Our target was a transposase protein from Burkholderiales.

Target sequence: MKERTLKEIEDEMEKHSKEGNIGKVMDLVDEHGNTFDKMAFACVDGNLGRVIELENLGVNCTDRGFIKAAVKHNQEVIVLHQVKQGASLDEVIEVAKIYENNHILNLAKSRKRDQMGKRK

Starting binder: MDVDDFPDDDVEKYIKFFKMLSSLLQNLIEKVSELKEMAKKGKGKGKAEEEVEEEEELVVRAFKSLAKLERRIQFLLYFD

Structure prediction before any mutation:
């Protein structure tokens, strides 16, 4: 079965909540959380194609938890994508310092110089 | 009810799910309380006791779901 978007799950949640169907709401909360967790795995694995698929389902890859996962596992391609999608370079730099990841730290500093000096 | 969140703020989304489920659980607990009152009065006692048993299983399940949501919210806030 194809994966449902977070929006589709959320809309069903609201419907069943209005109907008082607590059992169905619980099932939908679980499904929503499973989709969220898949993004964490994709960030750990460095699977950019999967990150993009999950973004198309509505998962926000710029959450601090996903940035932390990507930086901790040295997934530079994921980190650069997260920045492109709006993740704060200052936050990436701080997380890279915490994990002592000089590779990601240097990439983030280089990207920050690009944004400040030559936005175009 | 709509999902209100700030851009990129999954904490607010899971808090909304927690509140939604808590409200449904509160309504369910009130229903169980009403069924227990019916059983006390002797009116439809056997039927009310069967419904209490069924609804209490959902209550137990709902508390488990709320615990899972709380754990997710805690992980998102702490970033350990």
């Amino acid at each position: 079965m194809k994966e449902r978007t977070l929006k589709e799950i959320e809309d069903e949640m609201e419907k069943h909540s209005k109907e008082g169907n607590i059992g169905k709401v619980m099932d939908l909360v679980d499904e929503h959380g499973n989709t969220f967790d898949k993004m964490a795995f994709a960030c750990v694995d460095g699977n950019l194609g999967r990150v993009i698929e999950l973004e198309n389902l509505g998962v926000n890859c710029t959450d601090r938890g996903f940035i932390k996962a990507a930086v901790k596992h040295n997934q530079e391609v994921i980190v650069l994508h997260q920045v492109k999608q709006g993740a704060s370079l200052d936050e990436v730099i701080e997380v890279a310092k915490i994990y002592e990841n000089n590779h990601i730290l240097n990439l983030a500093k280089s990207r920050k110089r690009d944004q400040m000096g030559k936005r175009k | 009810m709509d999902v209100d969140d700030f851009p990129d703020d999954d904490v607010e989304k899971y808090i909304k799910f927690f509140k939604m489920l808590s409200s449904l659980l509160q309504n369910l607990i009130e229903k169980v309380s009403e069924l227990k009152e019916m059983a006390k009065k002797g009116k439809g006692k056997g039927k009310a006791e069967e419904e209490v048993e069924e609804e209490e299983e959902l209550v137990v399940r709902a508390f488990k779901s709320l615990a899972k949501l709380e754990r997710r919210i805690q992980f998102l806030l702490y970033f350990d």

All structures and binding effects here were model predictions, and experiments might show something different.

## Met20 and Arg72

We began with M20K and R72M. The binder's Met20, in helix 1, lay against target Met13 and Ser17, while its Arg72, in helix 2, touched target Gly33 and formed a salt bridge with Asp37. At first pass, the pair seemed to hurt predicted binding.

Lys20 paired with target Glu14, and Met72 met Gly33 and Phe36, but the binder shifted and its Leu21 and Ser65 left target Met26. The new contacts apparently did not repay the losses, and we kept the starting design.

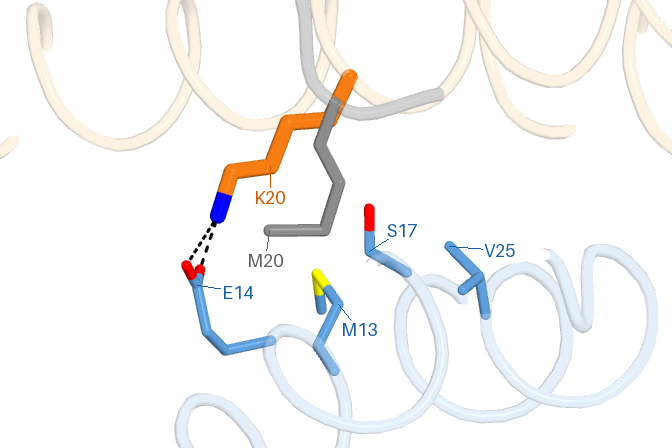
M20K near target Met13, Glu14, Ser17 and Val25, with the old side chain gray, the new one orange and the target blue. In every panel, a dashed line is a polar contact in that particular model; a bond that most other predictions lack is treated as absent in the text.

## Asp8 and Leu21

Next came D8E and L21R. The binder's Asp8, in a loop, only grazed target Asn60 and Asp63, while its Leu21, in helix 1, rested on Ile22 and Met26. Through these mutations, predicted affinity fell sharply.

No reliable pose emerged. I suspect the charged arginine suited that hydrophobic patch poorly, though it was never tested alone.

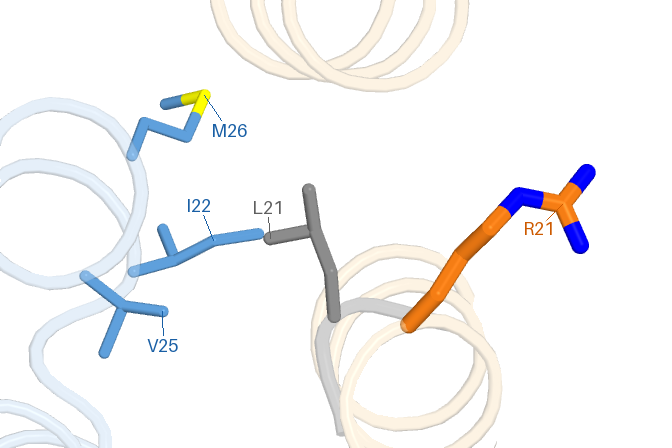
L21R laid onto the earlier pose, near target Ile22, Val25 and Met26.

## Leu28

L28I changed a helix 1 residue that leaned on target Ile22. With it applied, modelled binding persisted about unchanged.

Isoleucine touched Ile22 too, so either branched hydrocarbon seemed adequate. A tie did not displace the running best.

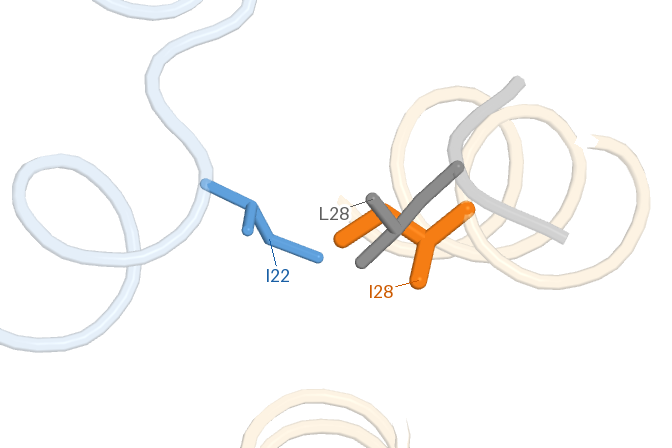
L28I beside target Ile22.

## Asp2 and Leu25

This variant combined D2I, at a loop position with no lasting target contact, and L25K, where helix 1 brushed target Ile22. When we examined predicted binding, the result was a large loss relative to the running best.

The complex had no dependable pose, and the sparse original contacts did not explain why. Lysine may have disturbed the binder's own packing or the nearby hydrophobic patch.

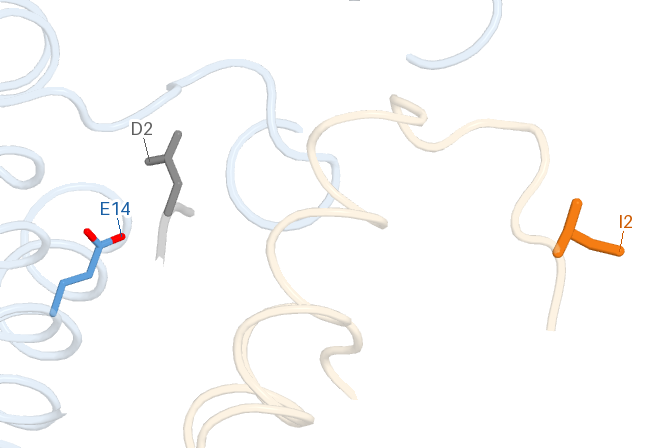
D2I laid onto the earlier pose, with target Glu14.

## Asp10 and Phe79

Then we had D10N and F79Q. The binder's Asp10, in helix 1, touched target Phe36 and sat near the like-charged Asp63. Its Phe79, in the closing loop, lay on target Arg64 and Gly65, with a backbone hydrogen bond to Lys68. Together, the mutations seemed not to matter for predicted binding.

Asn10 kept Phe36 and hydrogen-bonded to Asp63, while Gln79 lost steady contact. A gain may have cancelled a loss, and neither mutation was kept.

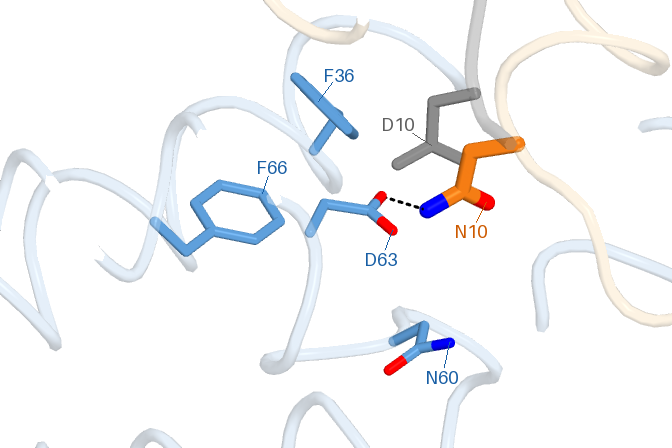
D10N among target Phe36, Asn60, Asp63 and Phe66.

## Asp2 and Asp80

D2E and D80M changed the binder's two ends, where Asp2 had no regular partner and Asp80 just reached target Lys68. A quick look suggested weaker predicted binding.

Neither new residue held on to the target. Losing a negative charge near that lysine might have mattered, but the contacts offered little explanation.

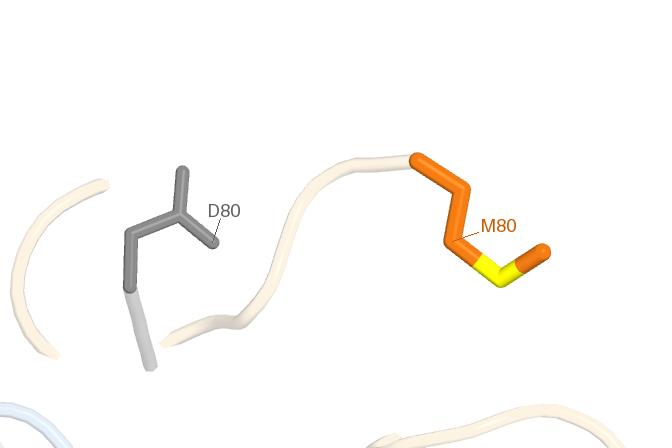
D80M with the old binder laid onto the new pose, and no target residue close enough to draw.

## Lys13

K13Q replaced a helix 1 lysine that lay against target Glu10 and formed a salt bridge with it. Through this change, predicted affinity held roughly steady.

Gln13 still touched Glu10 without the charge pair, so that salt bridge appeared dispensable. The starting design remained the running best.

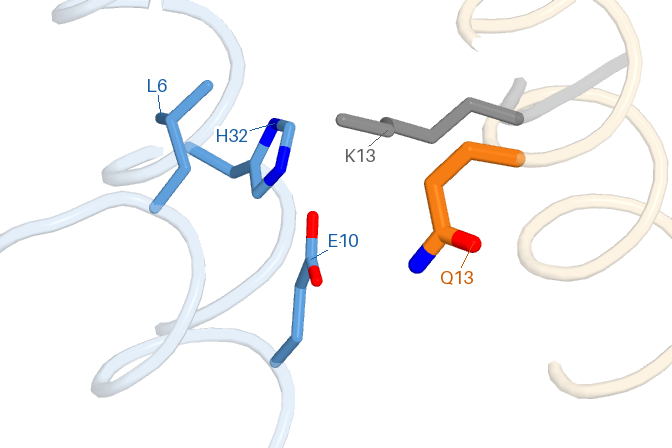
K13Q near target Leu6, Glu10 and His32.

## Met20 and Leu24

M20G and L24W both fell in helix 1. The binder's Met20 touched target Met13 and Ser17, and its Leu24 nestled among Ser17, Gly20, Ile22 and Val25. With both applied, binding was expected to weaken greatly.

No convincing pose was found. Glycine removes packing and tends to loosen helices, while tryptophan may have been too bulky for the leucine's niche. Either could have been responsible.

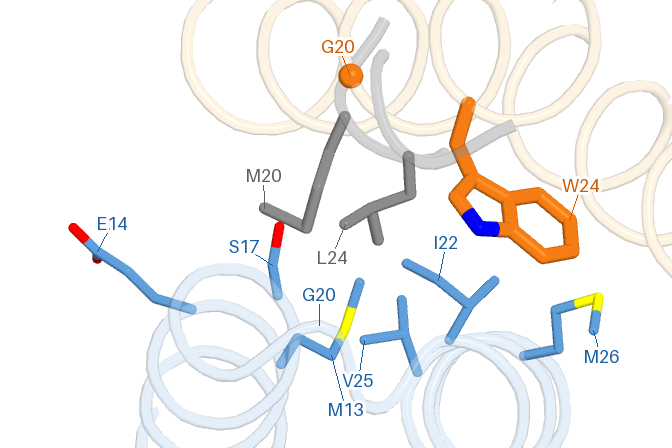
L24W and M20G, with target Met13, Ser17, Gly20, Ile22 and Val25.

## Asp10

D10S changed the binder aspartate that touched target Phe36 and faced Asp63. Here the computed result was a gain over the running best.

Ser10 hydrogen-bonded to Asp63, and the binder's Phe75 picked up target Phe36, Gly65 and a backbone hydrogen bond to Lys68. Relief of charge repulsion was the likely reason. Asparagine had removed that charge too, but F79Q may have masked the benefit. We carried D10S forward.

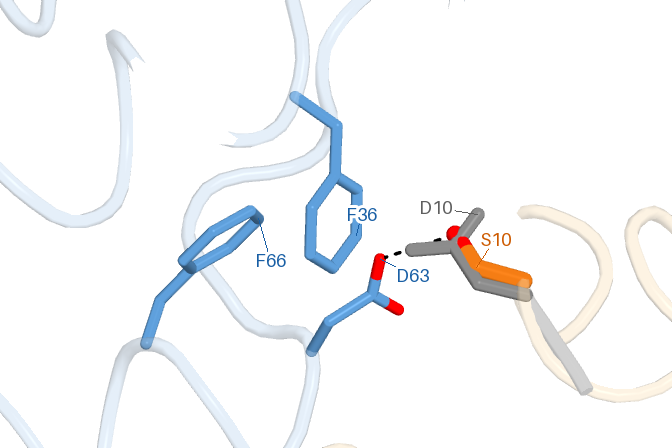
D10S beside target Phe36, Asp63 and Phe66.

## Lys13 again

On that background came K13R, at the binder lysine paired with target Glu10. This one seemed to hurt predicted binding.

Arg13 retained the salt bridge but no longer nestled against Glu10, and the binder's Phe79 lost target Val95. Since glutamine had kept the close contact and tied, fit perhaps mattered more than charge.

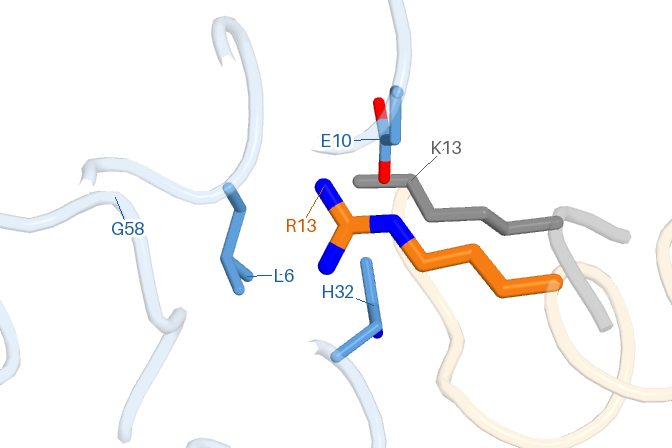
K13R with target Leu6, Glu10, His32 and Gly58.

## Leu24 and Leu76

Next were L24K and L76I. The binder's Leu24 sat among target Ser17, Gly20, Ile22 and Val25, and its Leu76, in helix 2, rested on Phe36 and Asp63. Through this pair, modelled affinity dropped steeply.

Lys24 retained only Ile22, Ile76 scarcely reached Asp63, and the binder moved, breaking its Ser10 hydrogen bond. Both sites lost packing, plausibly through unsuitable charge at one and shape at the other.

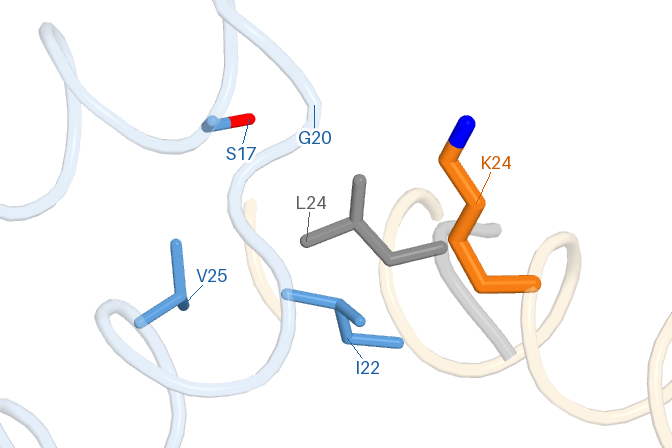
L24K near target Ser17, Gly20, Ile22 and Val25.

## Asp9 and Tyr14

D9E and Y14R both changed helix 1. The binder's Asp9 lay near the like-charged target Asp63, while its Tyr14 touched His32 and Phe36 and hydrogen-bonded to His32. With these applied, binding was predicted to weaken.

Glu9 had no stable contact, and Arg14 kept the hydrogen bond without the packing. The pose shifted, costing the binder's Lys68 its salt bridge with target Asp30. Arginine may have been a poor match for that aromatic surface.

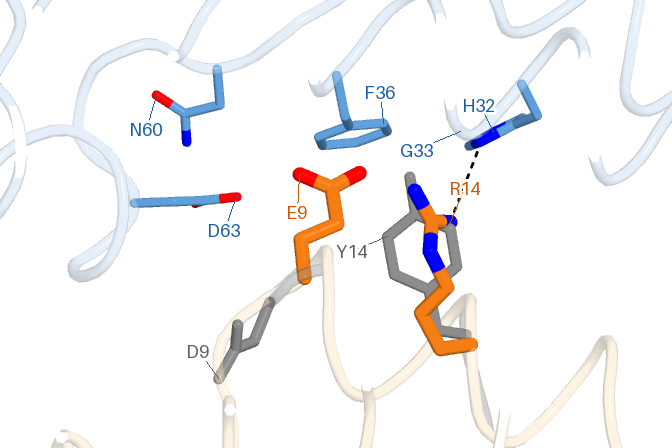
Y14R and D9E, with target His32, Gly33, Phe36, Asn60 and Asp63.

## Asp9

What about D9E alone, lengthening the acid near target Asp63? The predicted result was near parity with the running best.

Glu9 only skimmed target Asn60 and Asp63. We did not keep it, but it pointed to Y14R as the likelier cause of the previous loss.

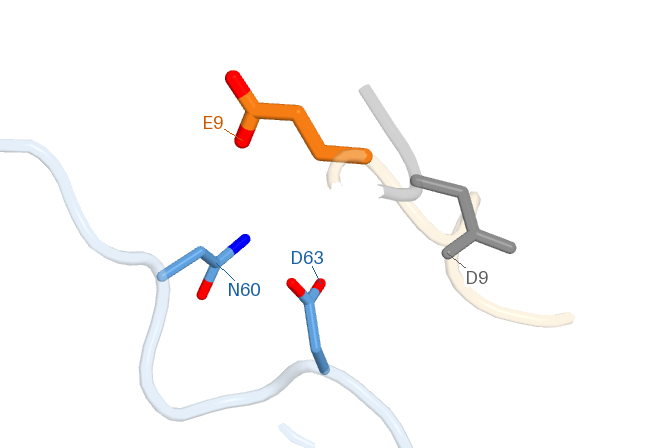
D9E near target Asn60 and Asp63.

## Leu24 and Leu76 again

L24E and L76Y revisited the binder leucines lying by target Ile22 and Val25, and by Phe36 and Asp63, respectively. They seemed to hurt predicted binding badly.

Tyr76 touched target Phe36, Asp37 and Ala40, hydrogen-bonding to Asp37 and, through its backbone, to Gly65. But Glu24 held only Ile22, and the binder's Phe75 and Tyr78 lost their backbone bonds to target Lys68. Every replacement of Leu24 had now accompanied a large loss, suggesting that leucine mattered, although none was tested alone.

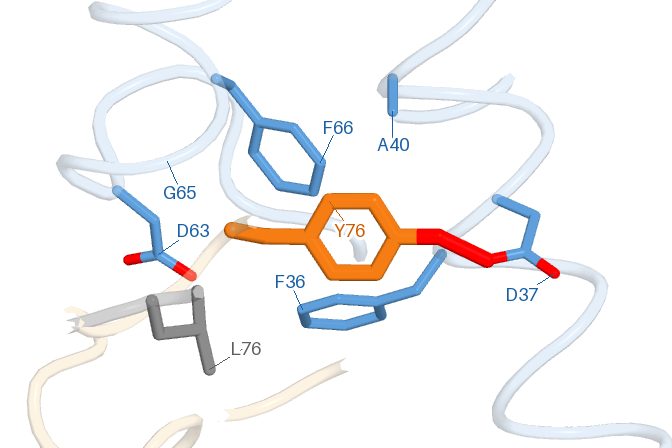
L76Y among target Phe36, Asp37, Ala40, Asp63 and Gly65.

## Lys13 and Lys16

K13Y and K16M replaced helix 1 lysines that formed salt bridges with target Glu10 and Glu14, respectively. On a quick pass, predicted binding looked weaker.

Tyr13 turned to target His32 and Phe36, the binder's Tyr14 lost His32, and Met16 found no steady partner. Leaving both glutamates unpaired, or crowding the neighboring tyrosine, could account for it.

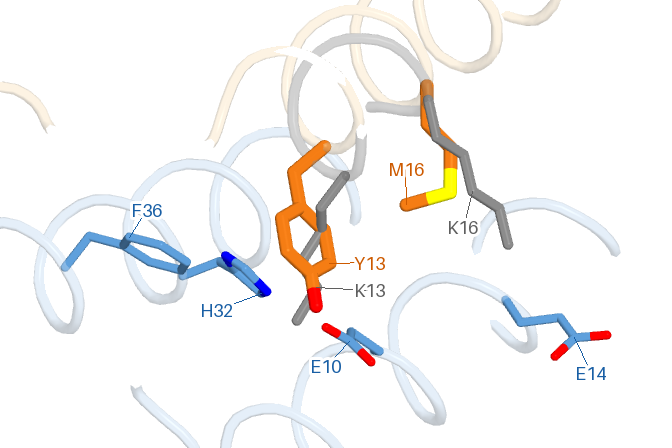
K13Y and K16M, with target Glu10, Glu14, His32 and Phe36.

## Tyr14 and Tyr78

Then came Y14L and Y78G. The binder's Tyr14 lay on target His32 and Phe36, hydrogen-bonded to the histidine, while its Tyr78, in the closing loop, made a backbone hydrogen bond to target Lys68. Through these mutations, predicted affinity rose.

Leu14 hardly touched His32, and Gly78 preserved the backbone bond. The binder's Ser10 traded its Asp63 bond for contact with Phe36, and its Phe75 reached target Ala40. Smaller side chains may have let the binder settle better, though neither mutation could be credited alone. We carried both forward.

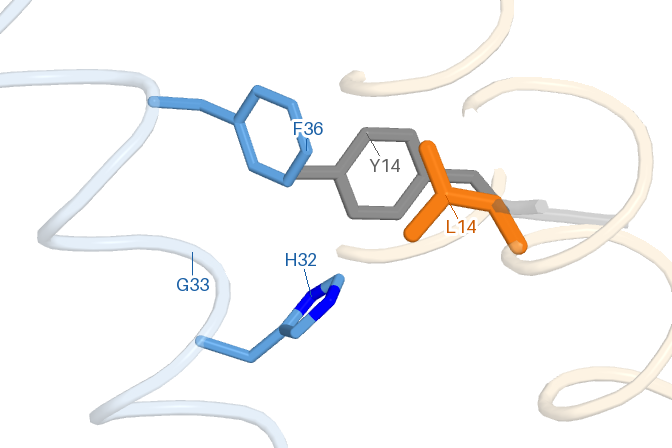
Y14L near target His32, Gly33 and Phe36.

## Leu69 and Leu77

L69R and L77F changed helix 2, where Leu69 rested on target Val29 and Leu77 grazed Arg64. With both applied, binding was expected to weaken substantially.

Arg69 hydrogen-bonded to target His32 and the Val29 backbone, while Phe77 remained peripheral. The binder's Leu24, Ser65 and Arg72 lost target Gly20, Met26 and Phe36, respectively. Trading hydrophobic packing for a long, charged side chain was the likelier problem.

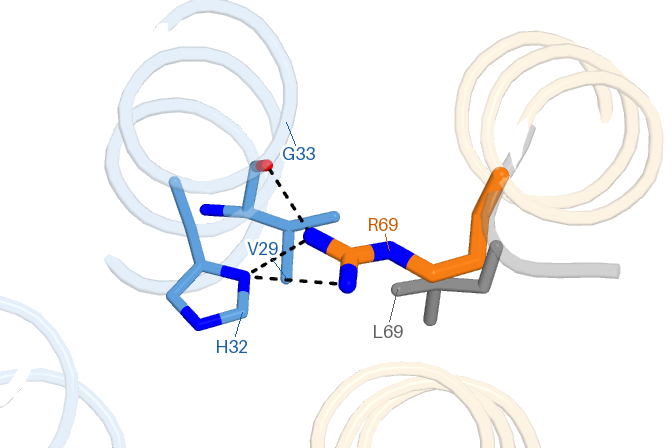
L69R near target Val29, His32 and Gly33.

## What the target wanted

The best design carried D10S, Y14L and Y78G, and was predicted to bind better than the start, with a confidently modelled interface.

Final binder: MDVDDFPDDSVEKLIKFFKMLSSLLQNLIEKVSELKEMAKKGKGKGKAEEEVEEEEELVVRAFKSLAKLERRIQFLLGFD

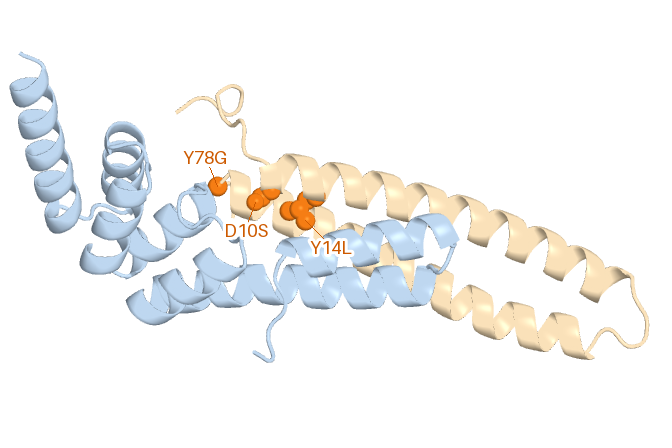
The final complex, with the target pale blue, the binder pale orange and side chains that differ from the start as orange spheres.

So what did the predictions favor? They favored compact hydrophobic side chains at binder positions 21, 24, 28 and 69, covering target Ile22, Val25 and Val29. Further along, the binder's Phe75 and Leu76 covered the surface around target Phe36, Ala40 and Phe66, supported by backbone hydrogen bonds to Gly65.

Around that packing, the binder's Lys13, Lys16, Arg61 and Lys68 paired with target Glu10, Glu14, Asp27 and Asp30, and its Asp80 paired with target Lys68. Glutamine also served at position 13. The predictions preferred a small, neutral residue at binder position 10 and, as a pair, leucine at 14 with glycine at 78.

They argued against an acid at position 10 and arginine at 13 or 14. On the evidence of paired mutations, they also disfavored charge at 21, 24, 25 or 69, bulk at 24, and giving up hydrophobic packing to gain a polar contact.